# Reading a Nanobody Interface on a Fungal Cupredoxin, One Mutation at a Time

Target, a cupredoxin from Pleosporales (possibly one domain of it): MFSSTLVALAALPLAFAQYYPQANATSTYAPSASGTAAPAVQTVTVGLGGLIFTPDTIHAKAGEKIAFEFYPKNHSVVQADFDNPCNPSDNAIFSGFFPTTAPGPNEKTFEITVKDDKPIWLYCAALLPSPHCAQGMVAVINPP

Starting binder, a nanobody of 112 residues: EVQLVESGGGLVQAGGSLRLSCVASGITLGYNWIAWYRQPPGNERDWVATIGGSKTFYADSVKGRFTVSRDNAKNTLYLQMNSLEPEDTATYYCWDAYREIWGQGTLVTVSS

The predicted pose of the binder on its target:
């Protein structure tokens, strides 16, 4: 019936984190490449080569953006409290699930803006073929 | 076999309310991540709301108007839809993150 596991799970708002000019900053005729005007955007791959965030330790200042790119087969970004891993925190960051066909990345991304220097503990809530968080699919922004 | 069956759709005038149900069989909903999606005519499936553990999450377009809840005694997920608008017209599906399965859908039509 509905065995098509389509990208319907990628129901996030359409204004997905785009290819920010960390590459586009290259034009010799445009001011983008000079590296001083554009806000910093870090990219974290989710599920590239295994049940892993890459990098799984991220350092970012308030105002900086982190874009998550999703790889096969199905992953998410969920905030947890340090003392209660693999469970969402109150008002947790939540990306939705991003089922992704090989080779990836998914056309849709998830982006956050870091608000302060406090730690943000992240995990993937996907459960197949086995629970990703229990397999160590976790990350931290601004570890203490 | 695991199944999700939606019901409660129908025709309603703008400003009205509906409550959708998604009954699960073959699994216990418990604290599983279960979501509502919708597919407007001629469009892709859009995320609406999710309940995961005891936490709820909503798409911006429905926040404040829709409420997702779960009754574990009845193994049922609900979507209460208030202040309906014509753009809410869609087939509504529930989706189980654990098994990655979809229900068959229930049609909601909002007329002006």

Residues are numbered sequentially along each chain as shown, so binder numbers do not follow an antibody numbering scheme. Cupredoxins are a fold family best known for copper-carrying proteins.

## The site and the starting interface

The structures and the changes in binding described here all come from a computational model that scores predicted interfaces; nothing was measured in a laboratory.

The site on the target is built mostly from loops. Its greasy part includes F94, F97, P88, P99, A125, L127 and L128. Polar and charged residues lie among them, notably N74, N87, S89 and D90.

In the starting model, the binder's W33 (CDR1) packed on P88, F94, F97 and A125. W47 in the framework, with T50 and F57 in CDR2, packed on F94. K55, also in CDR2, hydrogen-bonded to the backbone of P88 and formed a salt bridge with D90. In CDR3, W95 and A97 met F97, Y98 met L127, and E100 hydrogen-bonded to N74 while packing on N74 and L128.

Each variant below is compared with the parent, the best design up to that point.

## K55R

Flag on K55R: possible affinity loss, by a plain margin in the model. The parent's K55 hydrogen-bonded to the backbone of the target's P88, packed on P88 and D90, and paired its positive charge with D90. Arginine is also positively charged, yet the model could not place it with confidence, so no new contacts can be read. Charge alone evidently does not account for the result; the larger arginine may fit less well. K55 stayed.

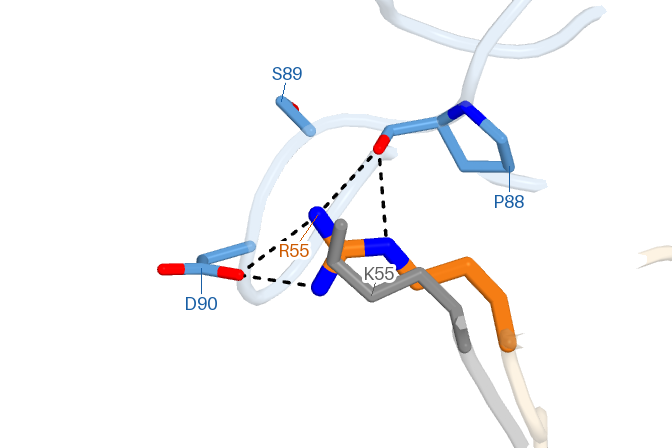
Close-up of K55R, with the old side chain in gray, the new one in orange and the target's P88, S89 and D90 in blue. Dashes in these pictures mark polar contacts in a single prediction; a bond that most other predictions lack is treated as absent in the text.

## W95D

The W95D variant, set against the parent, was predicted to be a plainly weaker binder of the target. W95 sits in CDR3, where its broad aromatic side chain packed on the target's F97. Aspartate is small and negatively charged, and its modelled position was too uncertain to interpret. A likely reason for the loss is that it offers no aromatic surface to F97. The parent was kept.

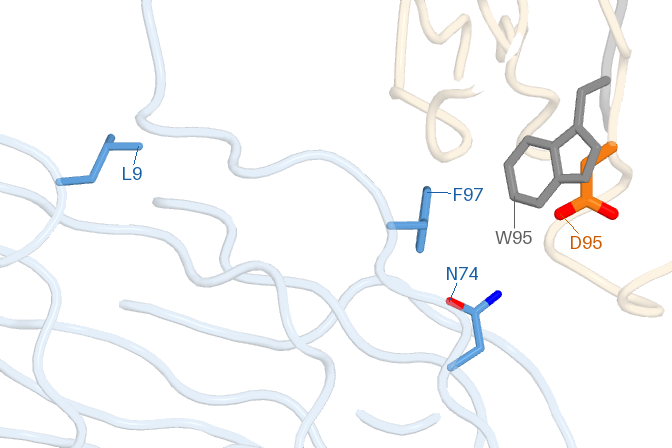
Close-up of W95D, with the target's L9, N74 and F97 drawn.

## K55N

K55N was, by prediction, a loss for binding, again a plain one. It returned to the CDR2 lysine that bonded to the backbone of P88 and paired with D90. Asparagine is polar but shorter and uncharged, so it cannot form a salt bridge with D90, which probably contributed. The model gave no reliable placement for the new side chain, leaving that inference unconfirmed. K55 remained in the parent.

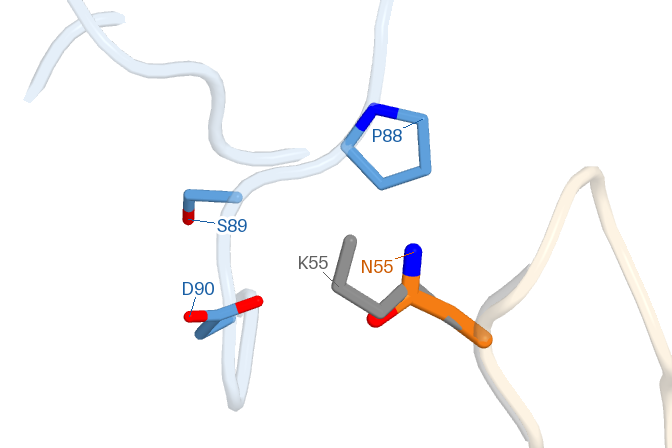
Close-up of K55N, laid onto the earlier design's pose, with the target's P88, S89 and D90 drawn.

## G52Y

Flag on G52Y: possible affinity gain, and a large one in the model. Position 52 lies in CDR2, and its glycine, having no side chain, made no lasting contact with the target. The tyrosine packed on the target's P88. Aromatic rings and prolines commonly pack well together, so this added contact is a reasonable explanation for the gain. G52Y was carried forward into a new parent.

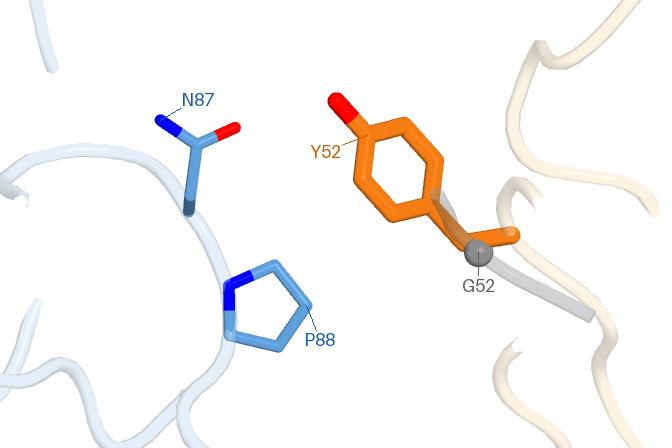
Close-up of G52Y, with the target's N87 and P88 drawn.

## K55P

The K55P variant, set against the new parent, was predicted to be a far weaker binder of the target. K55 was still hydrogen-bonded to the backbone of P88 and salt-bridged to D90. Proline's side chain has neither a charge nor a hydrogen-bonding group, so it can replace neither interaction. That probably explains much of the loss, although the variant's own pose was not dependable. The mutation was dropped.

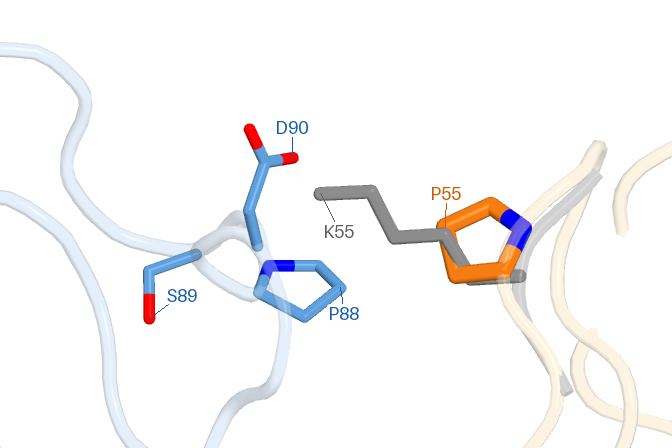
Close-up of K55P, with the target's P88, S89 and D90 drawn.

## Y52F

Y52F was a loss for binding in the model's estimate, plain in size. It altered the newly introduced CDR2 tyrosine, removing only its hydroxyl group. Both the tyrosine and the phenylalanine packed on the target's P88, and the parent showed no hydrogen bond from Y52. The listed contacts therefore do not explain the difference; they suggest only that the hydroxyl has some value beyond the packing. Y52 was retained.

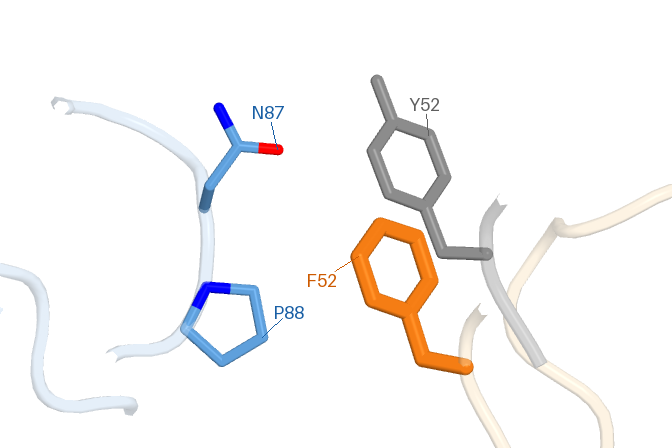
Close-up of Y52F, with the target's N87 and P88 drawn.

## A97I

Flag on A97I: possible affinity loss, predicted to be large. A97, in CDR3, packed on the target's F97, and so did the isoleucine that replaced it. The rest of the interface did not hold still, however. The modelled pose shifted, and the binder's W95 and E100 both lost their packing on N74. The bulkier isoleucine may have been too large for this spot, costing more around it than it returned. The parent kept its alanine.

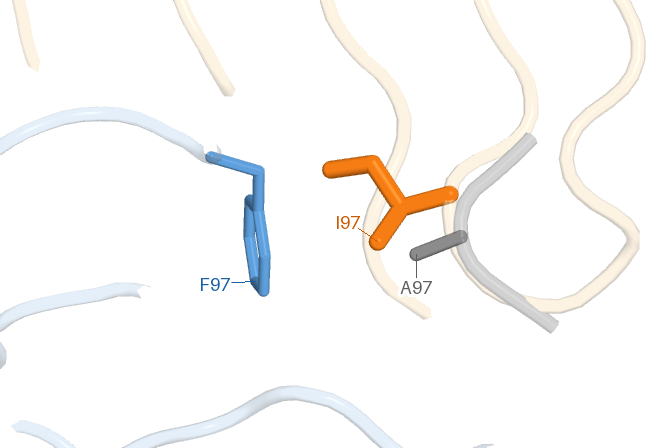
Close-up of A97I, with the target's F97 drawn.

## F57M

The F57M variant, set against the parent, was predicted to be a much weaker binder of the target. F57, in CDR2, packed on the target's P88 and F94. Methionine is also hydrophobic, but it is flexible and has no aromatic ring, which may be what this position misses. Its pose could not be trusted, so the contacts cannot settle the matter. F57 stayed.

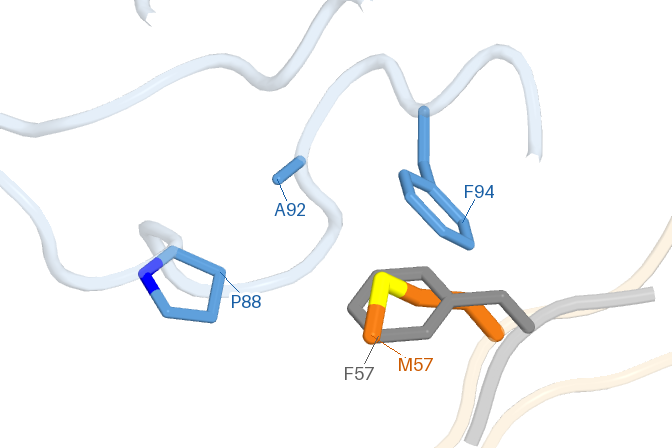
Close-up of F57M, with the target's P88, A92 and F94 drawn.

## W95L

W95L was a loss for binding by the model's reckoning, and a large one. In this parent, W95 packed on N74, F97 and P99 of the target, a wider reach than in the starting model. Leucine kept none of those contacts in any lasting form. It is hydrophobic but much smaller than tryptophan, so lost aromatic surface is the likely cause. The tryptophan was kept.

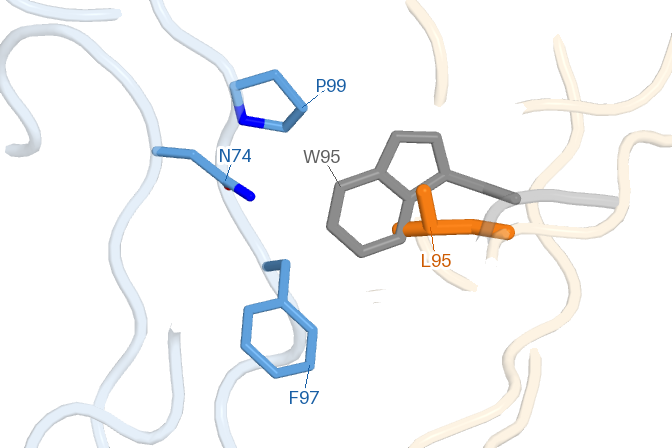
Close-up of W95L, with the target's N74, F97 and P99 drawn.

## G53R

Flag on G53R: possible affinity gain, of plain size in the model. G53 neighbours Y52 in CDR2 and had made no lasting contact with the target. The arginine that replaced it only grazed the target's N87. So slight a contact does not convincingly explain the improvement, and the reason remains open. G53R joined G52Y in the new parent.

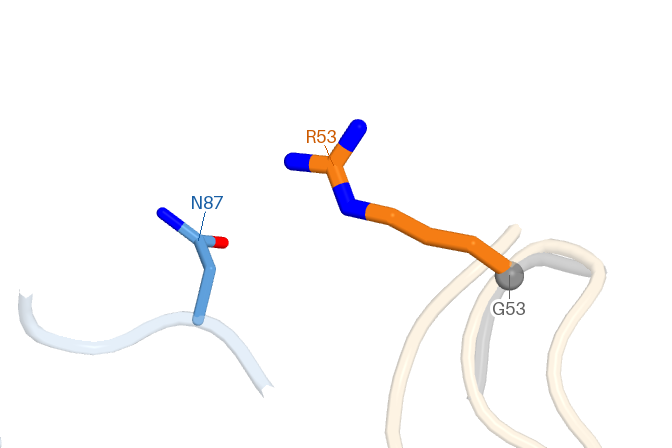
Close-up of G53R, with the target's N87 drawn.

## Y98A

The Y98A variant, set against the parent, was predicted to be a plainly stronger binder of the target. Y98, in CDR3, packed on the target's L127. Alanine, far smaller, made only marginal contact with L127 and L128. The gain thus came despite a reduced local contact, which the contacts do not explain; a small side chain may simply suit this spot better. Y98A was carried forward.

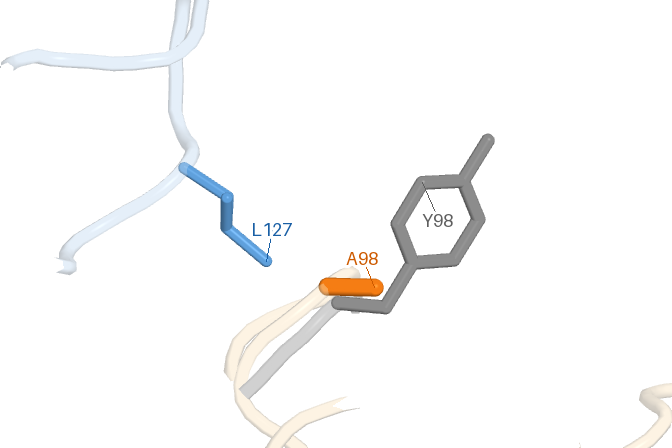
Close-up of Y98A, with the target's L127 drawn.

## T50G

T50G was, in the prediction, a plain loss for binding. T50, in CDR2, packed on the target's F94, and glycine has no side chain with which to do so. Other contacts changed too. Y52 gained a hydrogen bond to N87, but K55 lost its packing on P88 and its hydrogen bond to the backbone of S89, and A97 lost its packing on F97. The missing side chain and these wider losses probably outweighed the one gain. T50 remained.

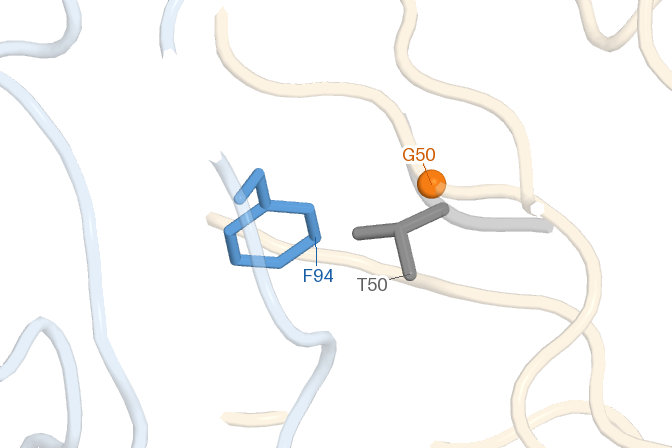
Close-up of T50G, with the target's F94 drawn.

## W95M

Flag on W95M: possible affinity loss, a large one in the model. W95 packed on the target's N74, F97 and P99; methionine held on to none of them. The pose shifted, K55 lost its hydrogen bonds to the backbones of P88 and S89, and E100 lost its hydrogen bond to N74. A98 gained packing on L127. Methionine, though hydrophobic, lacks tryptophan's large aromatic surface, the probable root of the loss. W95 stayed.

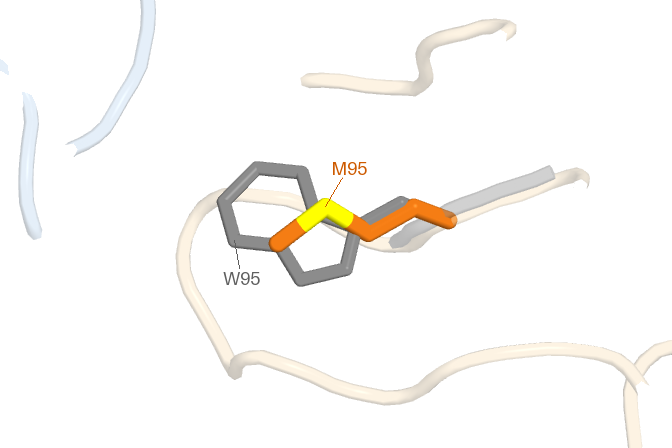
Close-up of W95M, with the old binder laid onto the new pose and no target residue close enough to be drawn.

## E100I

The E100I variant, set against the parent, was predicted to be a far weaker binder of the target. E100, in CDR3, hydrogen-bonded to the target's N74 and packed on N74 and L128. Isoleucine kept the packing on L128 but lost both contacts with N74. Its side chain cannot form hydrogen bonds, a likely reason for the drop. A new hydrogen bond between Y52 and N87 did not make up for it, and E100 was retained.

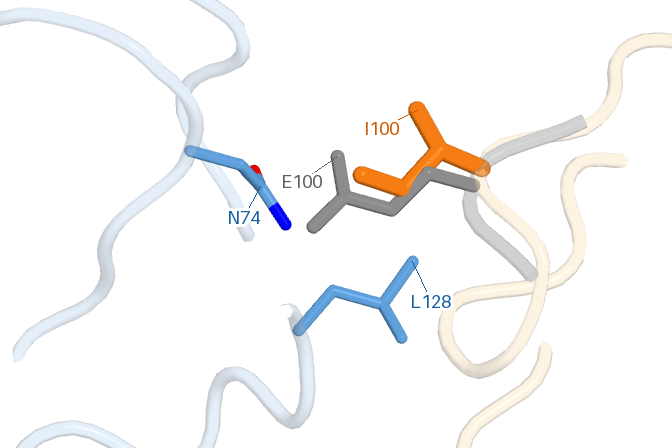
Close-up of E100I, with the target's N74 and L128 drawn.

## W95L on the later parent

W95L was once more a large predicted loss for binding, now tested in a parent that also carried G53R and Y98A. Leucine again failed to keep the tryptophan's packing on N74, F97 and P99. This time several contacts appeared elsewhere: A97's backbone hydrogen-bonded to N74, A98 packed on L127, and E100 packed on P99. Against these, W47 lost S95, and K55 lost its hydrogen bonds to the backbones of P88 and S89. The smaller, non-aromatic side chain remains the likeliest cause. The parent was unchanged.

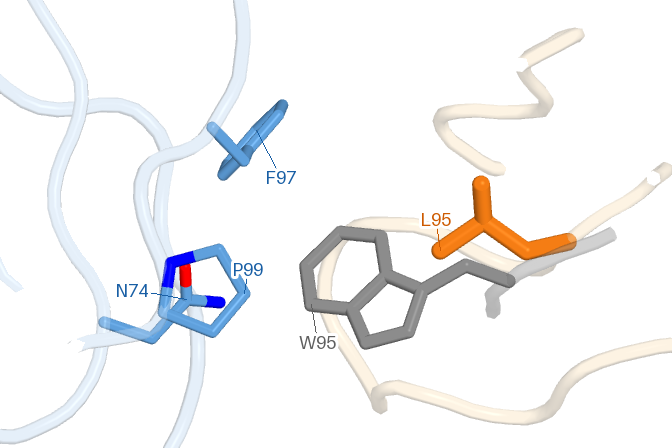
Close-up of W95L on the later parent, with the target's N74, F97 and P99 drawn.

## The final design

The best design carries G52Y + G53R + Y98A and is predicted to bind far more strongly than the start: EVQLVESGGGLVQAGGSLRLSCVASGITLGYNWIAWYRQPPGNERDWVATIYRSKTFYADSVKGRFTVSRDNAKNTLYLQMNSLEPEDTATYYCWDAAREIWGQGTLVTVSS

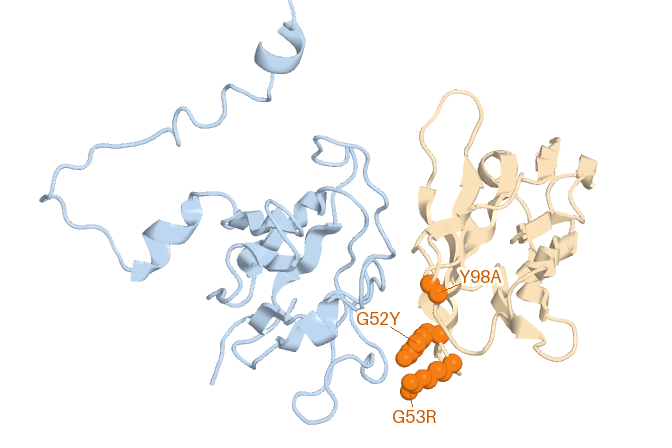
The whole final complex, with the target in pale blue, the binder in pale orange and the side chains that differ from the start shown as orange spheres.

Its modelled interface is confident. Besides the contacts already met, the framework's Y37 hydrogen-bonds to the backbone of F97, and D46 forms a salt bridge with K108. One blemish is E44, which lies close to the like-charged E107.

## What this target wants from a binder

The predictions favor large aromatic side chains against the target's loop of phenylalanines and prolines. Position 95 makes the clearest case: aspartate, leucine and methionine all fell short of tryptophan there. Phenylalanine was preferred at 57, though only methionine challenged it. W33 and W47 make similar contacts but were never varied.

At 52, tyrosine beat both glycine and phenylalanine, so an aromatic ring with a hydroxyl is favored beside P88. At 55, lysine surpassed arginine, asparagine and proline; a positive charge near D90 seems useful but not sufficient. At 100, glutamate's link to N74 was favored over isoleucine's purely greasy contact.

Size matters too. Alanine was preferred to isoleucine at 97 and to tyrosine at 98, while threonine was preferred to glycine at 50. Arginine at 53 helped for reasons the contacts leave unclear. The predictions therefore advise against shrinking the aromatic residues at 95 and 57, adding bulk at 97, or giving up the polar contacts made by K55 and E100.